The target was the metallopeptidase MepB from Actinomycetes: MRFRSFEQYAAAKDLNCHVAPEEQNSDYQSGIVEISEATWHIRTARTTPTKKGAFVAFWTRNDAGETVPFSPHNVRGGLLVFVEQDEHRGVFTFTAPHLERLGITSGSAAGKRGFRVYPSWCTGLNPQAAATQRAQAPAFSFY

The starting design was a 65-residue minibinder: GEEEDKKFKALAKLFKKYGVTLSRDAFKEFLSGDDDITFSKPVSAKEAELFLEIKDEVDKILDAQ

In silico complex, binder last:
């Protein structure tokens, strides 16, 4: 299933939403969905073999075809990042202002094209990763 | 160093498998990254796309020993 994480989340939340595929970041179940009156990007982060947390790609193309971070103007309402590790399932609901505070969208910061997320079940983090986890925590919930 | 050259050669071989030529500048950017990917310096779109899409294979090479 192309949007397996979102579909599980939508079933758990009793949402009836259609996902439009996003061409970029296809290995991360990328799409756009309207929930109530807000439009969200969706991604599923991937577990990588040597690092804690999960990695997600989140980039777009400029008019020249180059990969660039999203800006506050094109990030829509924000980004849902799904994480599934073992039996745990969680979602980060990053609003556009939260993405800016995290330095993910381009604006006062340069922005990022990929980043790690640290669900609440991740432990034993180094100080930098633990600080990132705390900054992400307001967006985090199980589903 | 010699260890970095081994990592460059391994990563370049992986990228070539996917039809992308890895530059030394892109490799240095990828190697210097911590947990997040800013791409603050220019790398080619093909290099950036591939790095981001196969991050699990890339991490195995860059984080080896």
């Amino acid at each position: 299933m192309r949007f397996r994480s979102f579909e599980q989340y939508a079933a758990a939340k009793d949402l009836n939403c259609h996902v439009a595929p996003e061409e970029q970041n296809s290995d991360y179940q990328s799409g756009i969905v309207e929930i109530s009156e807000a439009t969200w990007h969706i991604r599923t982060a991937r577990t990588t073999p040597t690092k804690k947390g999960a990695f997600v790609a989140f980039w777009t193309r400029n008019d020249a075809g180059e990969t660039v971070p999203f800006s506050p103007h094109n990030v829509r309402g924000g980004l849902l990042v799904f994480v599934e590790q073992d039996e745990h399932r969680g979602v980060f609901t990053f609003t556009a202002p939260h993405l800016e505070r995290l330095g993910i969208t381009s604006g006062s910061a340069a922005g990022k094209r990929g980043f790690r997320v640290y669900p609440s079940w991740c432990t034993g983090l180094n100080p930098q990763a633990a600080a990132t986890q705390r900054a992400q925590a307001p967006a985090f919930s199980f589903y | 160093g010699e260890e970095e050259d081994k990592k460059f050669k391994a990563l370049a071989k992986l990228f070539k498998k996917y039809g992308v030529t890895l530059s030394r500048d892109a490799f240095k950017e990828f190697l210097s990254g911590d947990d997040d990917i800013t791409f603050s310096k220019p790398v080619s779109a093909k290099e950036a796309e591939l790095f981001l899409e196969i991050k699990d294979e890339v991490d195995k090479i860059l984080d080896a020993q």

Every structure, and every judgment of whether binding rose, fell or held, was computed rather than measured.

## Design 1: positions 55 and 59

The binder first received p.Lys55Met and p.Asp59Ser. Its Lys55 had rested on target Phe55, near the like charges of Lys51 and Arg116, while its Asp59 hydrogen-bonded to target Thr48 and formed a salt bridge with Arg116. Binding was expected to be weaker than that of the starting design, which remained the incumbent, the best so far. No reliable pose emerged, but losing the salt bridge may have outweighed any relief from repulsion.

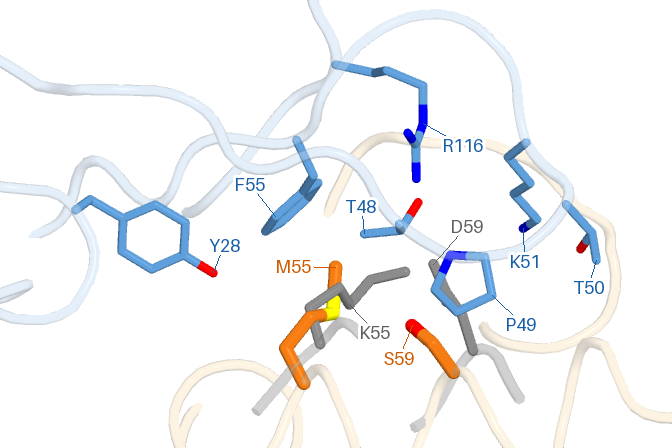
Mutations p.Lys55Met and p.Asp59Ser, with old side chains gray, new ones orange, and target residues including Thr48, Phe55 and Arg116 blue. Each close-up shows one of several predicted models, with close polar atoms joined by dashes; the discussion ignores those that don't recur across predictions.

## Design 2: positions 35, 49 and 56

Next came p.Asp35Tyr, p.Glu49Arg and p.Asp56Ser. Binder Asp35 had contacted target Arg116 and Tyr118, while Glu49 and Asp56 paired with target Arg61 and Arg46, respectively. In silico, affinity declined relative to the incumbent. The binder could not be placed with confidence; removing three acids facing arginines plausibly spoiled the charge match.

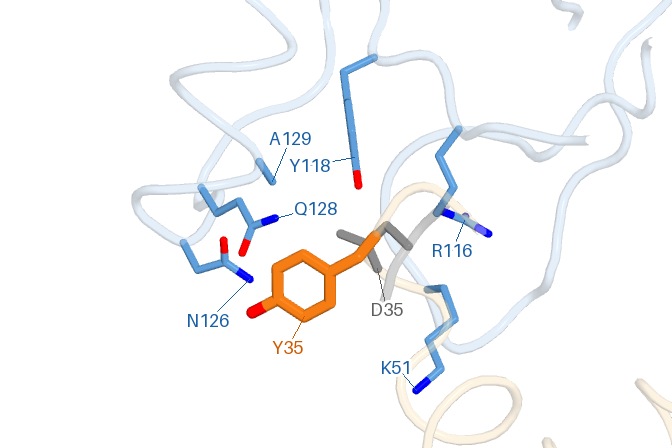
Mutation p.Asp35Tyr with target Lys51, Arg116 and Tyr118.

## Design 3: positions 49 and 53

Mutations p.Glu49Tyr and p.Glu53Met altered the binder's third helix. Glu49 had touched target Trp59 and Arg61; Glu53 had touched target Asn25 and bonded to the backbone of Asp27, despite their like charges. The prediction was looser binding than the incumbent's. Without a dependable pose, the missing Arg61 salt bridge was only a suspect.

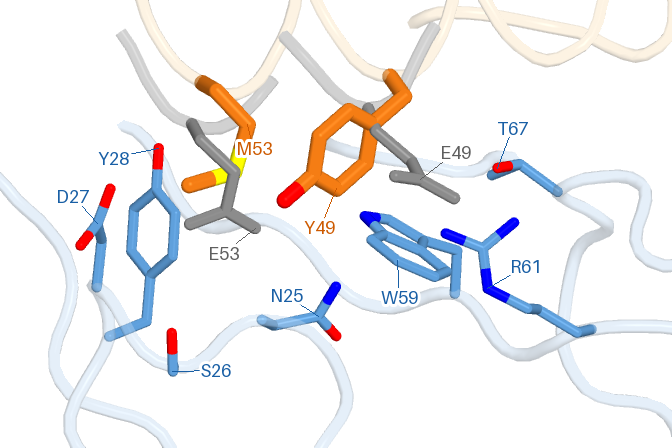
Mutations p.Glu49Tyr and p.Glu53Met with target Asp27, Trp59 and Arg61.

## Design 4: positions 32 and 59

This design combined p.Ser32Lys and p.Asp59Glu. Binder Ser32, in the second helix, had no steady contact, while Asp59 engaged target Thr48 and Arg116. Set against the incumbent, the variant showed far superior predicted binding and replaced it.

Binder Lys32 likewise found no steady partner. Glu59 kept both partners, packed against target Thr50 and Lys51, and hydrogen-bonded to Thr50's side chain and backbone. Glutamate's extra methylene probably supplied useful reach, although neither mutation was tested alone.

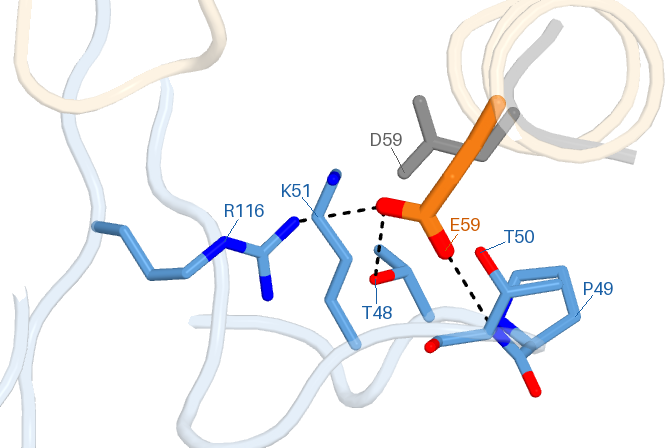
Mutation p.Asp59Glu with target Thr48, Thr50, Lys51 and Arg116.

## Design 5: positions 34 and 37

A binder loop received p.Asp34Asn and p.Ile37Val. Asp34 had only grazed target Arg116, as Ile37 had target Lys112 and Gly114. Binding was expected to be far weaker than the incumbent's. The modelled pose was uncertain, and such faint contacts did not explain so large a loss.

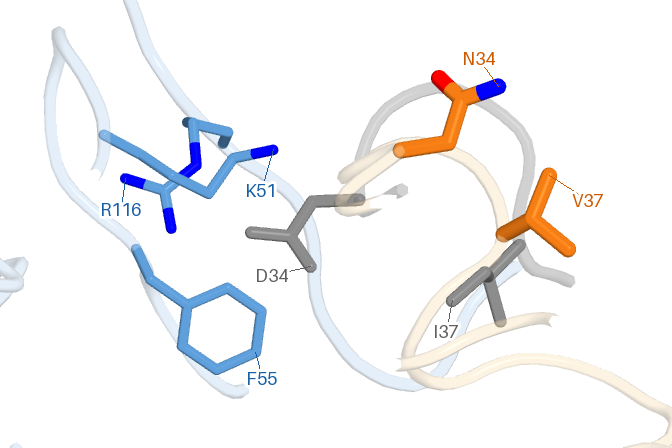
Mutations p.Asp34Asn and p.Ile37Val with target Lys51, Phe55 and Arg116.

## Design 6: positions 34 and 63

Here p.Asp34Asn was paired with p.Asp63Glu. Binder Asp34 had brushed target Arg116, while Asp63 hydrogen-bonded to target Thr50 and paired with Lys51. Computed affinity fell far below the incumbent's. No trustworthy complex was available to show why these chemically modest mutations cost so much.

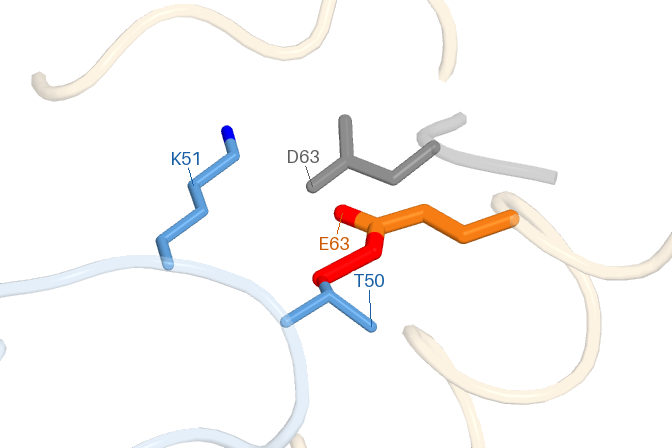
Mutation p.Asp63Glu with target Thr50 and Lys51.

## Design 7: positions 35 and 37

Mutations p.Asp35Gly and p.Ile37Val trimmed two binder loop residues. Asp35 had lightly touched target Arg116, and Ile37 had skimmed target Lys112 and Gly114. The variant was predicted to bind much more loosely than the incumbent. Its placement was unresolved, leaving the cause unclear.

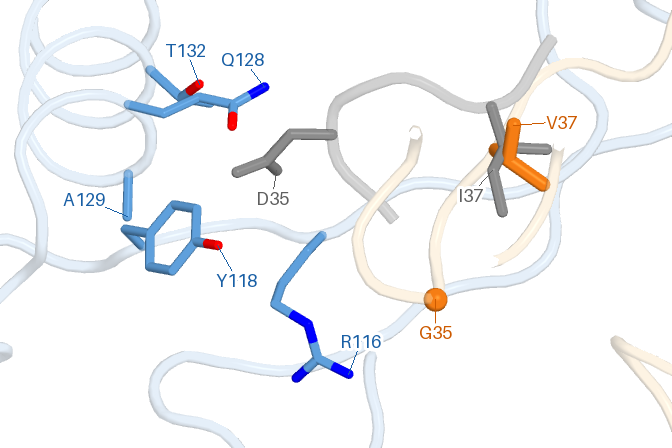
Mutations p.Asp35Gly and p.Ile37Val, laid onto the earlier design's pose, with target Arg116, Tyr118 and Gln128.

## Design 8: positions 52 and 63

The next pair was p.Leu52Gln and p.Asp63Tyr. Binder Leu52 had nestled against target Phe55 and Arg113, and Asp63 had engaged target Thr50 and Lys51. Compared with the incumbent's, modelled binding was far inferior. No clear pose resulted. A polar amide may have suited the aromatic surface poorly, and tyrosine could not preserve the salt bridge to Lys51.

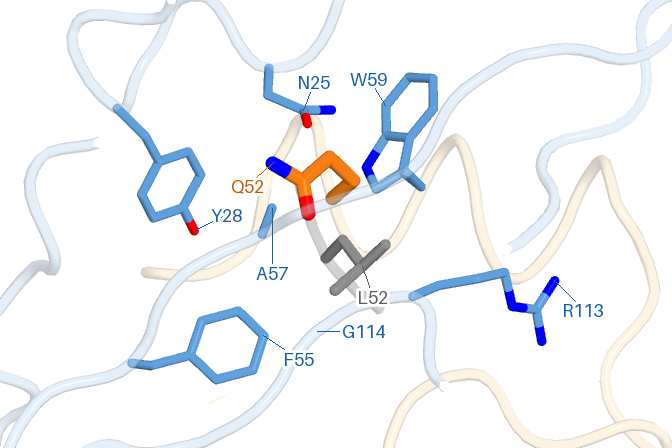
Mutation p.Leu52Gln with target Phe55, Trp59 and Arg113.

## Design 9: positions 45 and 55

The binder's third helix received p.Ala45Ser and p.Lys55Ile. Ala45 had grazed target Thr67; Lys55 had lain against target Phe55, near positively charged Arg116. Binding was expected to be stronger than the incumbent's, and both mutations were carried forward.

Binder Ser45 only brushed target Glu66, while Ile55 retained the Phe55 contact without the charge. Binder Asp35 also gained a salt bridge to target Lys51, and Asp36 regained a hydrogen bond to target Arg116's backbone. Reduced repulsion may have helped; design 1 had removed the same charge, but sacrificed the acid at 59 too.

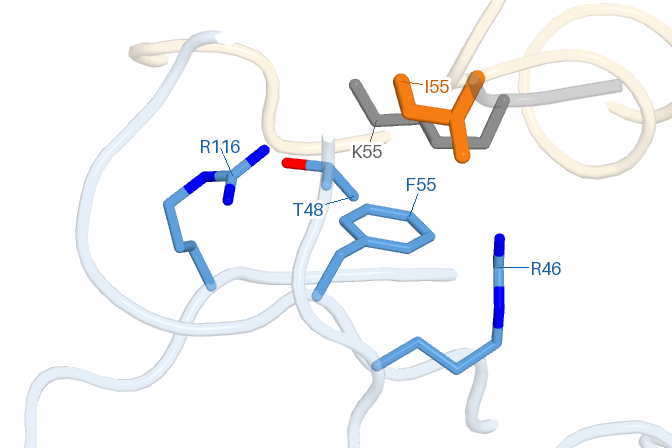
Mutation p.Lys55Ile with target Thr48, Phe55 and Arg116.

## Design 10: positions 37 and 39

This design introduced p.Ile37Thr and p.Phe39Glu. Binder Ile37 had packed against target Phe55, Arg113 and Gly114, sharing backbone hydrogen bonds with the latter two, while Phe39 leaned on target Arg113. In silico, affinity was on par with that of the incumbent, which stayed.

Binder Thr37 had no steady contact, but the backbones of Glu39 and Val43 bonded to target Arg113. These new hydrogen bonds may have offset the losses.

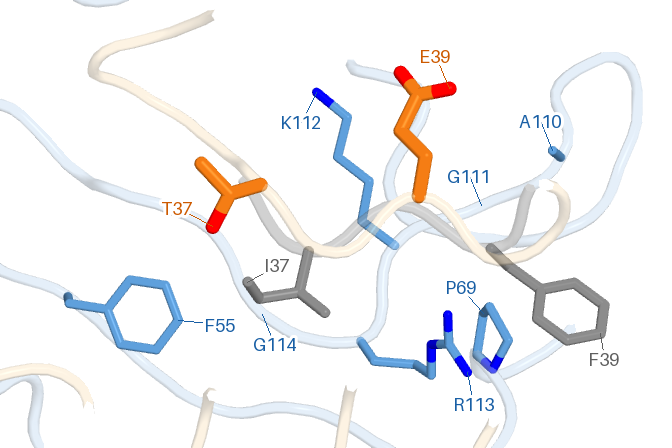
Mutations p.Ile37Thr and p.Phe39Glu with target Phe55, Arg113 and Gly114.

## Design 11: positions 36 and 52

Next were p.Asp36Ile and p.Leu52Tyr. Binder Asp36 had paired with target Lys112, touched Phe115 and bonded to Arg116's backbone. Binder Leu52 had contacted target Phe55, Trp59 and Arg113. The prediction pointed to looser binding than the incumbent's.

Binder Tyr52 added hydrogen bonds to target Tyr28, Arg46 and Gly114, but Ile36 kept only its packing against target Lys112. Losing the acid, or accommodating the larger ring, may have cost more than the new bonds returned.

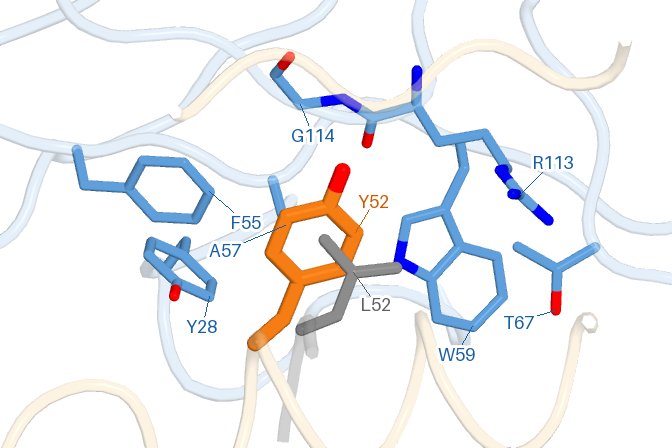
Mutation p.Leu52Tyr with target Tyr28, Phe55, Trp59 and Gly114.

## Design 12: positions 35 and 59

Mutations p.Asp35Trp and p.Glu59Tyr exchanged acids for aromatics. Binder Asp35 had paired with target Lys51, and Glu59 had bonded to target Thr48, Thr50 and Arg116. Against the incumbent, predicted binding was far inferior.

Binder Trp35 scarcely reached target Phe55 and Phe115. Tyr59 touched target Thr48 and hydrogen-bonded to Arg116. The loss of both salt bridges and of position 59's bonds to the threonines offered a likely explanation.

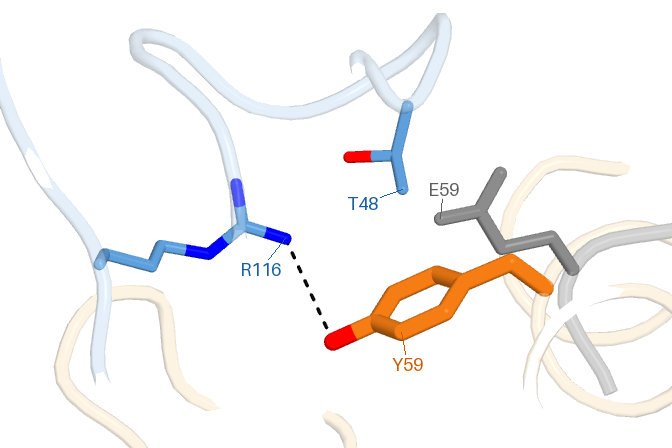
Mutation p.Glu59Tyr with target Thr48 and Arg116, the old binder laid onto the new pose.

## Design 13: positions 49 and 52

This design joined p.Glu49His with p.Leu52Gln. Binder Glu49 had bonded to target Arg61 and Thr67, while Leu52 sat against target Phe55, Trp59 and Arg113. Binding was expected to be much weaker than the incumbent's. No convincing pose was found, but giving up both a charge pair and a hydrophobic side chain was a plausible cause.

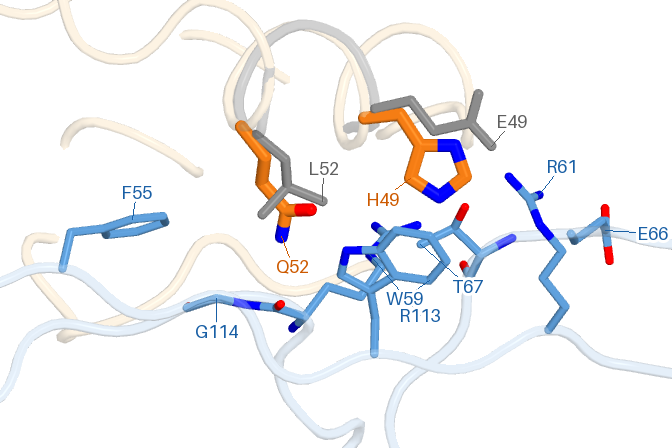
Mutations p.Glu49His and p.Leu52Gln, laid onto the earlier design's pose, with target Phe55, Trp59 and Arg61.

## Design 14: positions 45 and 59

Mutations p.Ser45Ala and p.Glu59Asp restored two starting residues. Binder Ser45 had brushed target Glu66, while Glu59 linked the target's Thr48–Lys51 loop to Arg116. Computed affinity declined sharply relative to the incumbent.

Binder Ala45 grazed target Thr67. Asp59 still bonded to target Thr48, but no longer to Thr50 or Arg116. With design 4, this suggested that length mattered as well as charge, though position 45 could also have contributed.

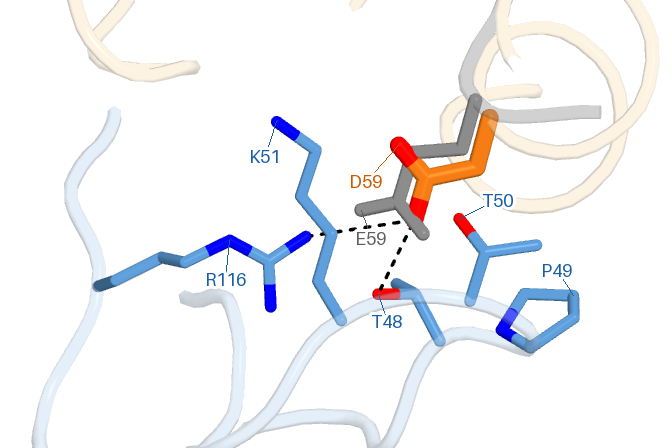
Mutation p.Glu59Asp with target Thr48, Thr50 and Arg116.

## Design 15: positions 34, 35 and 52

Here p.Asp34Asn, p.Asp35Gly and p.Leu52Ile came together. Binder Asp34 had touched target Gln128, Asp35 had paired with target Lys51, and Leu52 had contacted target Phe55, Trp59 and Arg113. The variant was predicted to bind more tightly and became the incumbent.

Binder Asn34 hydrogen-bonded to Gln128, Gly35 made only faint contacts, and Ile52 stayed against Phe55 and Arg113. Target Lys51 paired with binder Asp63 instead, perhaps compensating for the missing acid. Both loop mutations had appeared in losing designs, so their effects may have depended on the surrounding sequence.

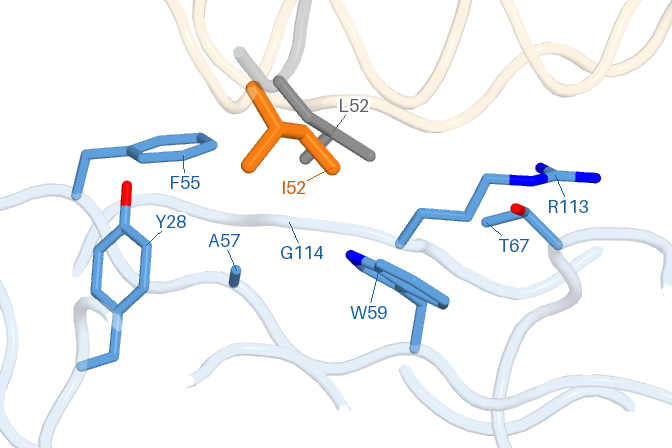
Mutation p.Leu52Ile with target Phe55, Trp59 and Arg113.

## Design 16: positions 35 and 37

The binder loop next received p.Gly35Glu and p.Ile37Asp. Gly35 had skimmed target Phe55 and Arg116; Ile37 had touched target Phe55 and paired its backbone with Arg113 and Gly114. Set against the incumbent, the variant showed far inferior modelled binding.

Binder Glu35 and Asp37 touched target Lys51 and Lys112, respectively, without forming salt bridges. The backbone pairing vanished, and binder Asp36 lost its packing and hydrogen bond. Three consecutive acids may have unsettled the loop.

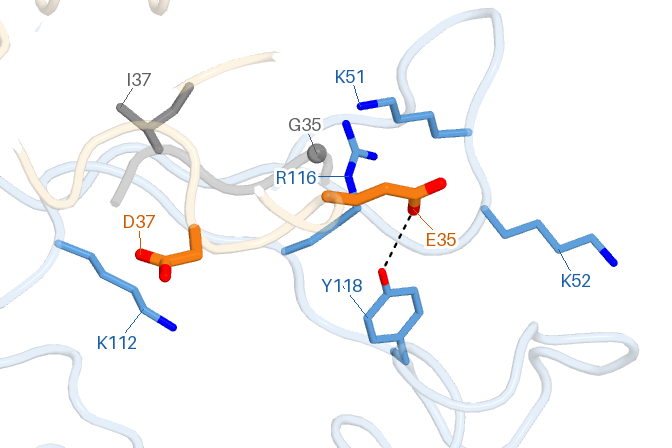
Mutations p.Gly35Glu and p.Ile37Asp with target Lys51, Lys112 and Arg116, the old binder laid onto the new pose.

## Design 17: positions 45 and 56

This design carried p.Ser45Arg and p.Asp56Phe. Binder Ser45 had bonded to target Thr67's backbone, while Asp56 paired with target Arg46 and touched Pro49. Binding was expected to be far weaker than the incumbent's.

Binder Arg45 lay against target Glu66, and Phe56 against target Arg46, Thr48 and Pro49. This packing apparently could not replace the Arg46 salt bridge and another lost between binder Glu49 and target Arg61.

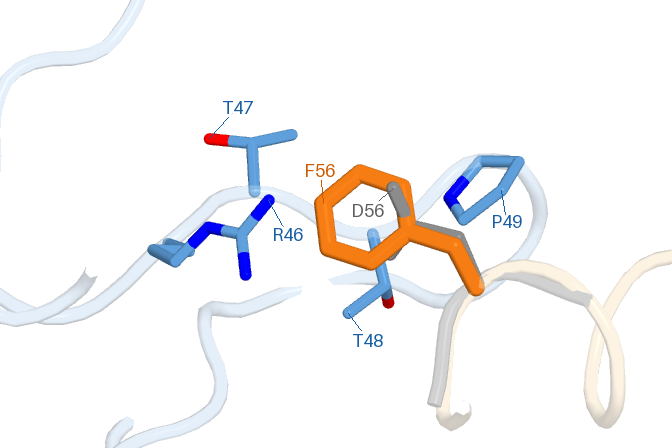
Mutation p.Asp56Phe with target Arg46, Thr48 and Pro49.

## Design 18: positions 11 and 63

Next came p.Leu11Ile and p.Asp63Glu. Binder Leu11, in the first helix, had no steady target contact, while Asp63 bonded to target Thr50 and Lys51. In silico, affinity improved over the incumbent, and both mutations were kept.

Binder Ile11 made no steady contact either, and Glu63 merely rested on Thr50. The contacts did not explain the gain, and p.Asp63Glu had accompanied a large predicted loss in design 6.

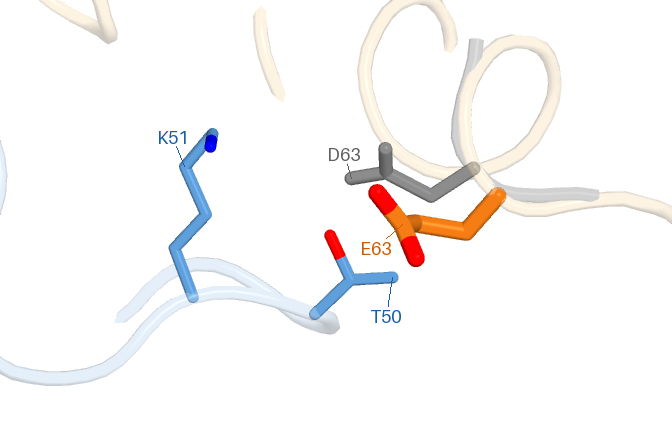
Mutation p.Asp63Glu beside target Thr50 and Lys51.

## Design 19: positions 56 and 59

Mutations p.Asp56Trp and p.Glu59Gln altered the binder's third helix. Asp56 had paired with target Arg46, while Glu59 engaged target Arg116 and the Thr48–Lys51 loop. The prediction was much looser binding than the incumbent's. No pose could be trusted, but neither replacement could form a salt bridge, a likely handicap opposite two arginines.

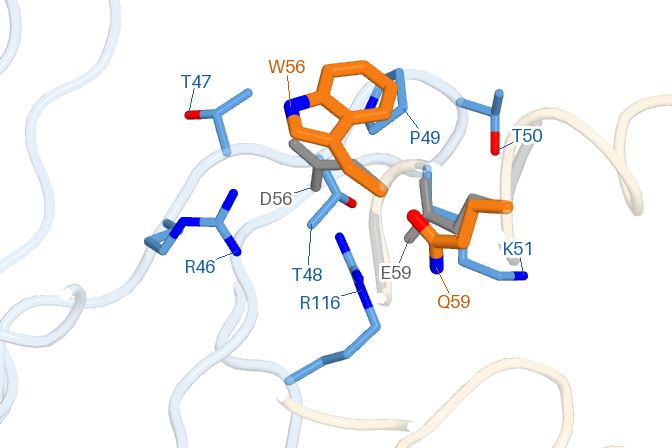
Mutations p.Asp56Trp and p.Glu59Gln, laid onto the earlier design's pose, with target Arg46, Thr50 and Arg116.

## The resulting binder

Design 18 was the overall best, with a confidently modelled interface and far stronger predicted binding than the starting design: GEEEDKKFKAIAKLFKKYGVTLSRDAFKEFLKGNGDITFSKPVSSKEAELFIEIIDEVEKILEAQ

It carried p.Leu11Ile, p.Ser32Lys, p.Asp34Asn, p.Asp35Gly, p.Ala45Ser, p.Leu52Ile, p.Lys55Ile, p.Asp59Glu and p.Asp63Glu.

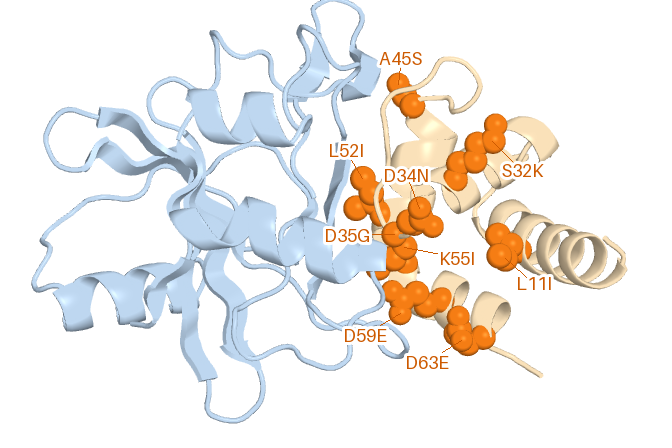
The final complex, with the target pale blue, the binder pale orange, and side chains that differ from the start as orange spheres.

Because mutations always came in groups, preferences at single positions remained inferences. Above all, the predictions favored acids along the binder's third helix: Glu49 facing target Arg61, Asp56 facing target Arg46, and Glu59, long enough to reach target Thr48, Thr50 and Arg116 together. They also favored an aliphatic residue at binder position 52 against target Phe55 and Arg113, uncharged isoleucine at 55, and a small serine at 45 bonding to target Thr67.

In the binder loop, the favored arrangement placed Asn34 by target Gln128, Asp36 by target Lys112, and Ile37 and Phe39 along target Gly111–Gly114, although threonine and glutamate together were tolerated at 37 and 39. The predictions disfavored designs that removed the acids at binder positions 36, 49, 56 or 59, shortened Glu59, put glutamine or tyrosine at 52, placed aromatics at 35, or crowded acids into positions 35–37.